The starting design is a 63-residue minibinder that rests three helices against a DinB-like domain-containing protein from candidate division NC10.

Target: MTTEAGRRDALLAELDEAFADLQRTYRDLSDAQKRVVMQGTWSVKDILVHIAGWHREMAAALARLARGEKPVPEGVDYKDVDAWNARWVEASRQTPVTAVERELADSFVGFRQGVGALPENRLAPGRTADKIIHEVGMDHYRHHAVQIRAWREREGL

Starting binder: MSEEDARILRELLEKYERFRLEFLESGDDDDEDSRELFGLFFQNRFFPKDAEEWLQDYDASND

Predicted structure:
């Protein structure tokens, strides 16, 4: 019986599937196409930048939870998500798309490792880590995958 | 937007509302840690308000 390992494995599998689905939406776009600003939103590049940023922040949060610590460090406040996203997007303005894609893949590995290192009792439905995994991981990827597909359909790409 | 993508957005909206209600109703220590992450989980940041507009546009175009 692997009830505890079953939930962690299920979360990791869902995470992998959703991340792969996201990557398929933009993988065949040119670098130039990935830099085109979507109507009223960011470019594909900007989407990847902010996902990588949240991967890094929340991998650290998961690591703190695994050590029995509070997930948010003293003096850090995530209430203004738009400000965090804007800072990362601005900082990456001159970063090549290929480097952003690499950073996204690397940050996903780090986030995934953070999930894998959590005790099973932290992964129960509705617990803080469960919400982080869904909101920063698979649900985040699925939402942006839909966004990119819709944009491509409108633009005939 | 495809019918499959519309279904995905509806599922995400429903899950988002469930998470939001759970935060509003809870008061234990895990909820305190979650409140520090509130900006990530609440106010439509990870489920942008434009997703509701996309579903409205989809429903209208399929009338």
């Amino acid at each position: 019986m692997t009830t505890e390992a079953g939930r962690r494995d299920a979360l990791l599998a869902e995470l992998d599937e959703a991340f792969a689905d996201l990557q398929r939406t933009y993988r065949d776009l040119s670098d130039a196409q990935k830099r085109v600003v979507m109507q009223g939103t960011w470019s594909v590049k900007d989407i990847l930048v902010h996902i990588a940023g949240w991967h890094r922040e929340m991998a650290a949060a998961l690591a703190r939870l695994a050590r029995g610590e509070k997930p948010v460090p003293e003096g850090v406040d995530y209430k203004d998500v738009d400000a965090w996203n804007a800072r990362w997007v601005e900082a990456s303005r001159q970063t090549p798309v290929t480097a952003v894609e690499r950073e996204l893949a690397d940050s996903f590995v780090g986030f995934r490792q953070g999930v894998g290192a959590l005790p099973e009792n932290r992964l129960a439905p509705g617990r803080t880590a469960d919400k982080i995994i869904h909101e920063v991981g698979m649900d985040h990827y699925r939402h942006h995958a839909v966004q990119i597909r819709a944009w491509r359909e409108r633009e005939g790409l | 937007m495809s019918e499959e993508d519309a279904r995905i957005l509806r599922e995400l909206l429903e899950k988002y509302e469930r998470f939001r209600l759970e935060f509003l109703e809870s008061g234990d220590d895990d909820d305190e840690d979650s409140r520090e992450l509130f900006g990530l989980f609440f106010q439509n940041r990870f489920f942008p308000k434009d997703a509701e507009e996309w579903l409205q546009d989809y429903d209208a175009s399929n009338d």

Binder helix 1 runs along the target's Lys131 to Arg149, mixing hydrophobic contacts with salt bridges. Helix 2 covers a greasy patch around target Trp54, Met58 and Ile132, and helix 3 sits by target His143. All structures and binding effects here are computed predictions that experiments would have to confirm. Mutations are always in the binder, and the residues they contact belong to the target.

### Candidate 1: K15M, F19L, E36K

Lys15 forms a salt bridge with target Asp139, Phe19 leans on Lys131, and Glu36 touches Val72. The candidate ranks worse than the start. It has no reliable pose, so the loss of the charge pair is only a plausible cause.

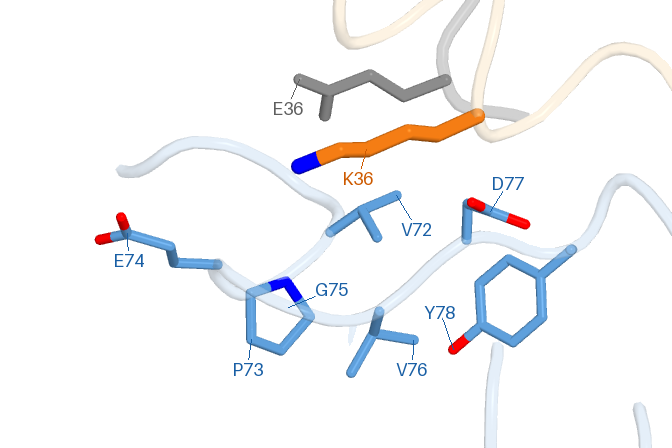
E36K near target Val72 and Tyr78, with the old side chain gray, the new one orange and target residues blue. Here and below, any dashes link polar atoms that lie close in one sampled model; the text goes by what most predictions agree on, which may be fewer bonds.

### Candidate 2: I8R, L40Y

Ile8 lies against target Arg142 and Val146, and Leu40 against Trp54, Met58 and Val81. This pair ranks worse. The binder shifts, with Arg8 pairing with Asp21 but nearing the like-charged Arg149, and Tyr40 moving to Tyr78 and Lys79. Repulsion and excess bulk may both contribute.

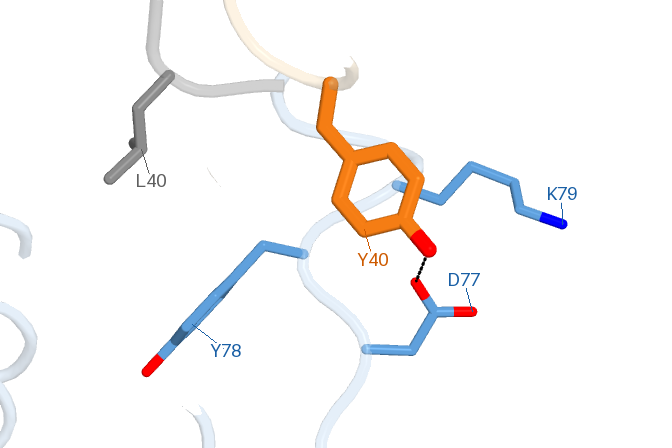
L40Y by target Tyr78 and Lys79, with the old binder overlaid on the new pose.

### Candidate 3: F19Q, L37E, D50Y

Phe19 touches target Lys131, Leu37 nestles among Met58, Val72, Tyr78 and Ile132, and Asp50 has no regular partner. The result ranks worse. In a shifted pose, Gln19 hydrogen-bonds to Glu135 and Tyr50 meets Gln39, but Glu37 loses its hold. A carboxylate probably suits that hydrophobic pocket poorly.

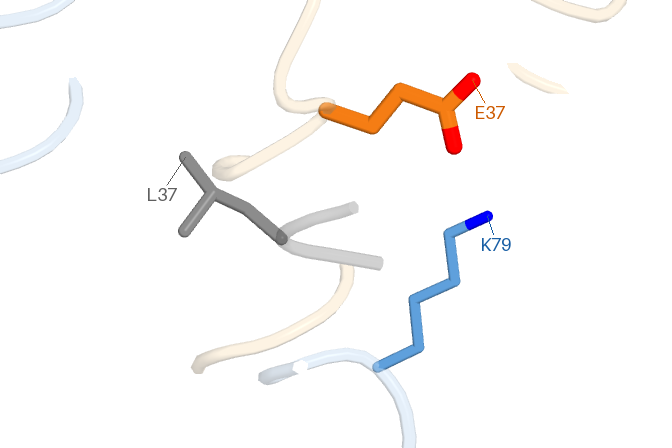
L37E and target Lys79, with the old binder overlaid on the new pose.

### Candidate 4: K15R, D31F

Lys15 contacts target His134 and Asp139, while Asp31, in a loop, makes no lasting contact. This candidate ranks better and becomes the current lead. Arg15 keeps both partners despite nearby Arg142, and Phe31 reaches Leu65, Gly68 and Arg122. Either the added packing or arginine's broader charged group could be responsible.

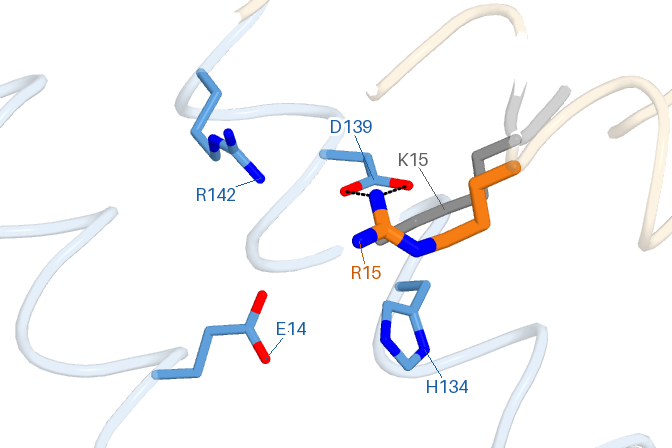
K15R among target His134, Asp139 and Arg142.

### Candidate 5: D5L, Y16R

Asp5 touches target Val146 and pairs with Arg149, while Tyr16 just grazes Glu135. Against the current lead, this ranks worse. Leu5 meets Arg149, Ala150 and Glu153, and Arg16 stays peripheral. The lost salt bridge may matter, as may the packing lost at binder Leu12, Arg15 and Phe19.

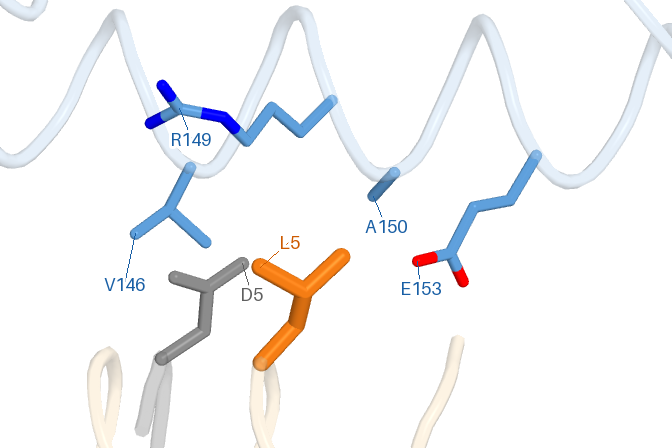
D5L beside target Val146, Arg149, Ala150 and Glu153.

### Candidate 6: L37F, N44F

Leu37 fits among target Met58, Pro71, Val72, Tyr78 and Ile132, whereas Asn44 has no consistent contact. Together the mutations rank worse. Phe44 finds His140, but Phe37 gives up Pro71 and Tyr78, and binder Phe41 comes off Ile132. The pocket seems to suit leucine's shape better than a flat ring.

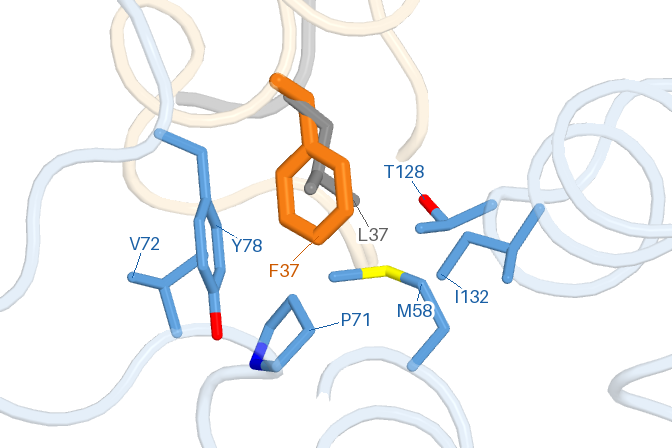
L37F among target Met58, Val72, Tyr78 and Ile132.

### Candidate 7: L40V, R45G, W54L

Leu40 contacts target Trp54, Met58 and Tyr78, Arg45 now has no stable partner, and the binder's own Trp54 rests on Val146 and Gln147. The trio ranks better and is carried forward. Val40 keeps the same partners, Gly45 stays free, and Leu54 only brushes the target. Binder Phe46 and Asp50 gain contact with His143, and Asp50 hydrogen-bonds to Gln147. Smaller side chains may let helix 3 settle, though no single mutation can take the credit.

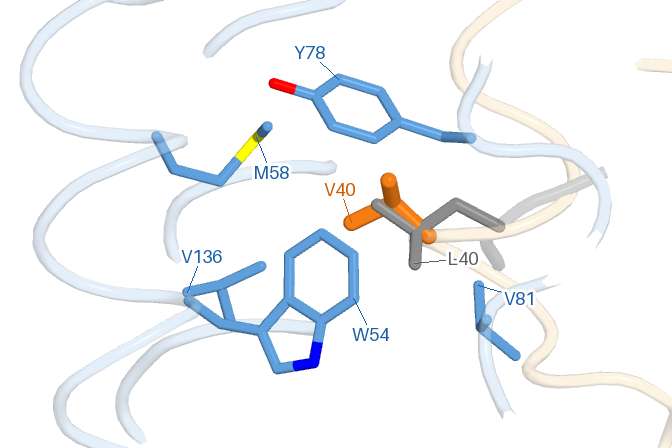
L40V against target Trp54, Met58 and Tyr78.

### Candidate 8: D5F, F41D

Asp5 pairs with target Arg149, and Phe41 lies across Lys131, Ile132 and Glu135. This one ranks far worse, and no dependable pose emerges. Likely liabilities are the missing salt bridge and an acid replacing a packed ring beside Glu135.

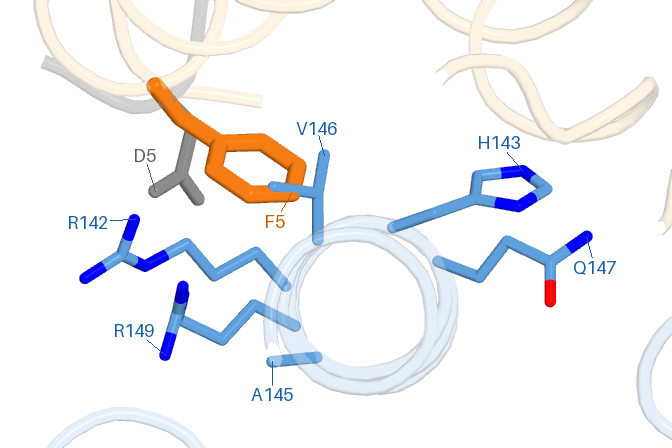
D5F overlaid on the earlier pose, near target Val146 and Arg149.

### Candidate 9: F19L, D30V, V40L

Phe19 covers target Lys131, His134 and Glu135, Asp30 pairs with Arg127, and Val40 sits on the Trp54 patch. The combination ranks far worse. The binder cannot be placed with confidence, so blame is uncertain, but shedding a ring and a charge pair together may be costly.

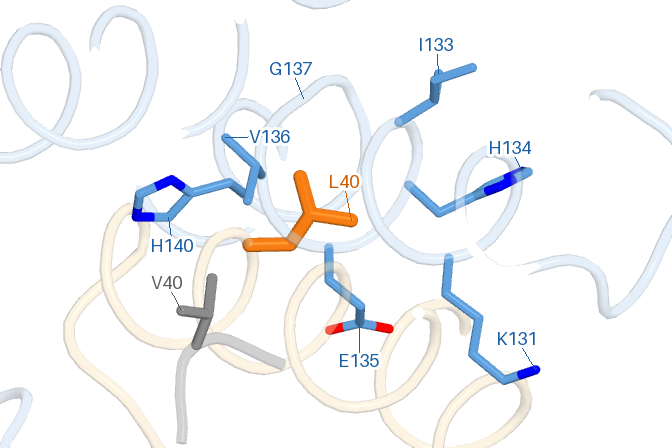
V40L overlaid on the earlier pose, with target Glu135, Val136 and His140.

### Candidate 10: F19Q, D50N

Phe19 spans target Lys131, His134 and Glu135, while Asp50 hydrogen-bonds to Gln39, His143 and Gln147. With both replaced, the design ranks worse. Gln19 merely skims Glu135, Asn50 retains only His143, and binder Glu22 loses its salt bridge to Lys131. Reduced packing and a thinner polar network are both plausible causes.

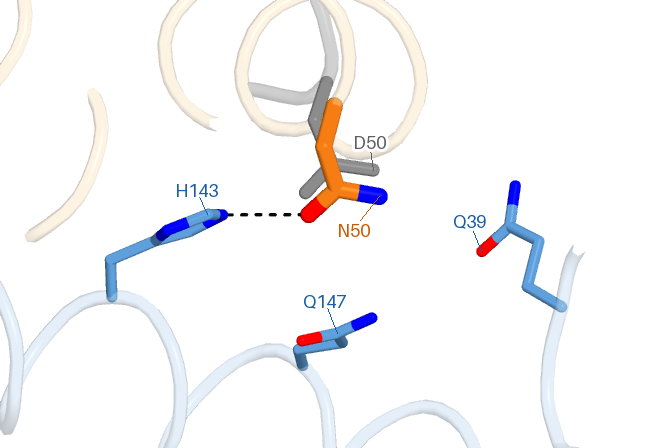
D50N with target Gln39, His143 and Gln147.

### Candidate 11: L9Q, R15K

Leu9 touches target Val146, and Arg15 rests on His134 while pairing with Asp139. The candidate ranks far worse. Gln9 keeps Val146 and adds a hydrogen bond to His143, while Lys15 keeps the salt bridge but leaves His134. Binder Phe19, Glu22 and Asp50 also lose interactions, suggesting that small changes in helix 1 spread across the interface.

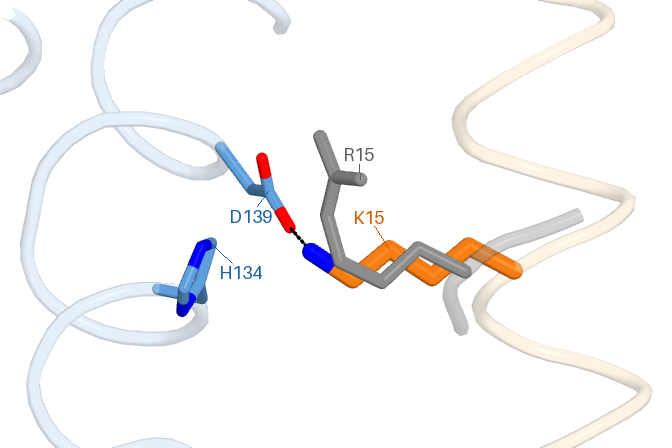
R15K beside target His134 and Asp139.

### Candidate 12: D30E, F47Y

Asp30 pairs with target Arg127, and Phe47 leans on His143. The ranking is about unchanged, so the current lead stays. The longer Glu30 also reaches Arg122 and Thr128, but Tyr47 and binder Phe46 both leave His143. Gains and losses may cancel.

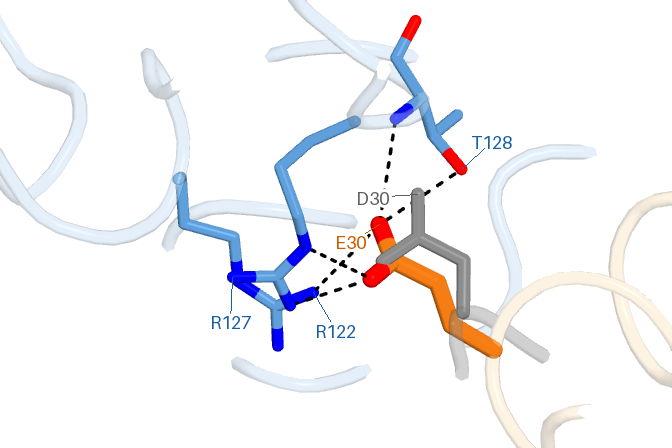
D30E with target Arg122, Arg127 and Thr128.

### Candidate 13: F31E, G39P

By now Phe31 has no persistent contact, and Gly39 only grazes target Tyr78 and Val81. This pair ranks better, making it the current lead. Pro39 presses against Tyr78 and Lys79. Glu31 stays unengaged, but its binder neighbor Glu32 gains Leu65 and salt bridges to Arg122 and Arg127. Proline's packing and rigidity, a better-placed loop, or both could explain the gain.

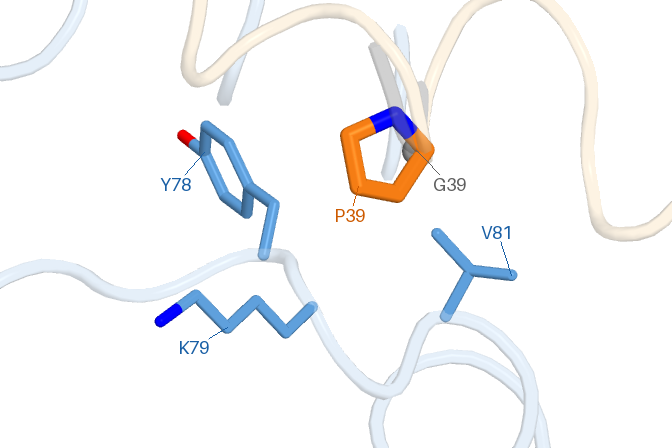
G39P beside target Tyr78, Lys79 and Val81.

### Candidate 14: F19L, V40L, F47L

Phe19 covers target Lys131, His134 and Glu135, Val40 meets Trp54, Met58 and Tyr78, and Phe47 touches His143. The three leucines rank worse. Leu19 and binder Arg15 both lose His134, Leu40 trades Tyr78 for Val81, and Leu47 keeps His143. Thinner coverage of His134 may contribute.

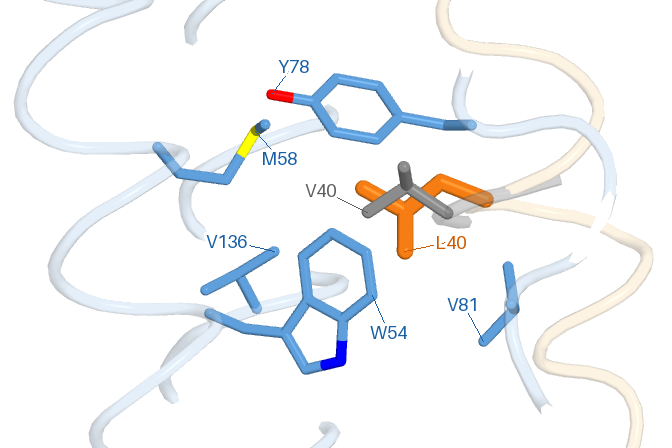
V40L among target Trp54, Met58, Tyr78 and Val81.

### Candidate 15: V40L, N44I

Val40 sits on target Trp54, Met58 and Tyr78, while Asn44 scarcely reaches Asp82. This variant ranks worse than the current lead. Ile44 picks up Trp54 and His140, but Leu40 loses Tyr78 and binder Phe23 leaves Lys131. The added bulk may change how the binder seats.

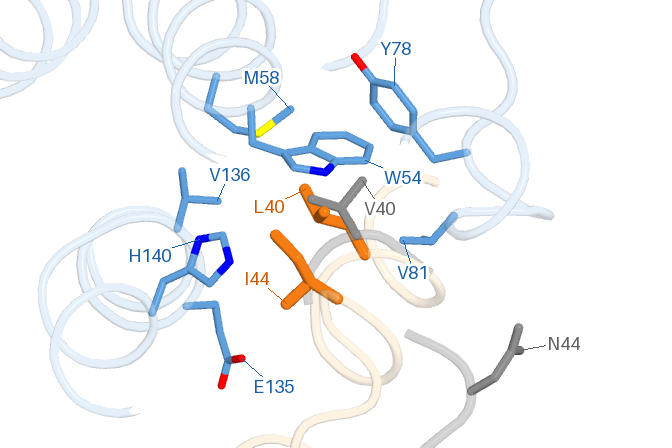
V40L and N44I near target Trp54, Met58 and His140.

### Candidate 16: V40L, F47L

Val40 occupies the same hydrophobic patch, and Phe47 rests on target His143. The pair ranks worse, so candidate 14's other mutations suffice for a drop without F19L. Leu40 adds Val81 and Leu47 holds His143, yet binder Phe46 leaves that histidine and Asp50 loses its hydrogen bond to it. Helix 3 may lose more than helix 2 gains.

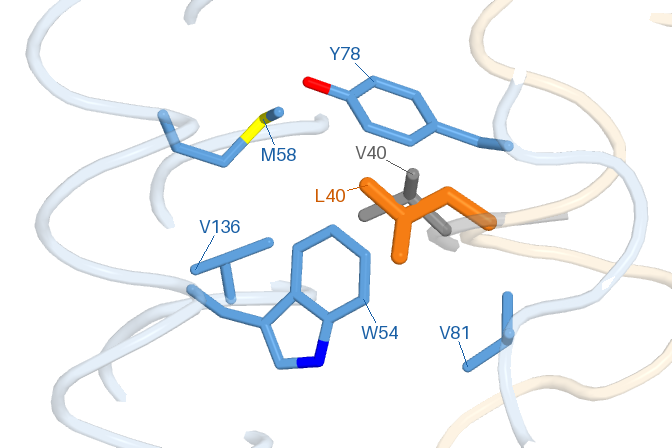
V40L with target Trp54, Met58, Tyr78 and Val81.

### What the target wants

Candidate 13 is the best design overall and ranks far better than the start, with a confidently predicted interface. It carries K15R, D31E, G39P, L40V, R45G and W54L.

Final binder: MSEEDARILRELLERYERFRLEFLESGDDDEEDSRELFPVFFQNGFFPKDAEELLQDYDASND

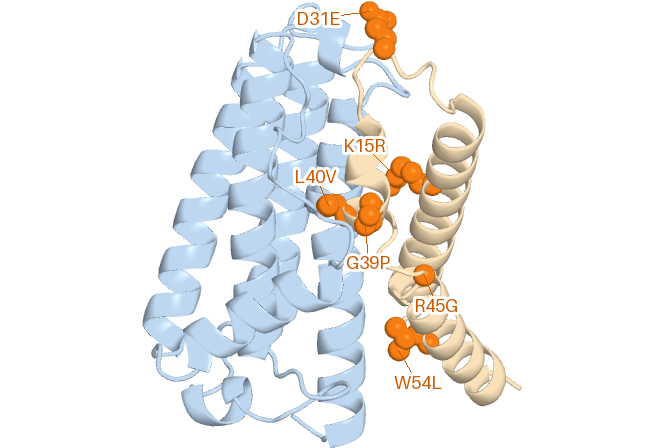
The final complex, with the target pale blue, the binder pale orange and side chains that differ from the start as orange spheres.

No mutation was tested alone, so preferences at single positions are inferences. On binder helix 2, the predictions favor well-fitted hydrophobic side chains: Leu37 by target Met58 and Ile132, Pro39 on Tyr78, a compact Val40 on Trp54, and Phe41 across Lys131 and Ile132. On helix 1, they favor nonpolar Ile8 and Leu9 at target Val146, an aromatic Phe19 over His134, and complementary charges, with Asp5 facing Arg149 and Arg15 facing Asp139. They also favor an acidic binder loop near target Arg122 and Arg127, and binder Phe46, Phe47 and Asp50 gathered around target His143.

The predictions argue against acids at binder positions 37 and 41, a ring at 37, and replacing Asp5 or Phe19. Every candidate that enlarges position 40 also ranks worse, which suggests that fit matters more on this surface than extra hydrophobic bulk.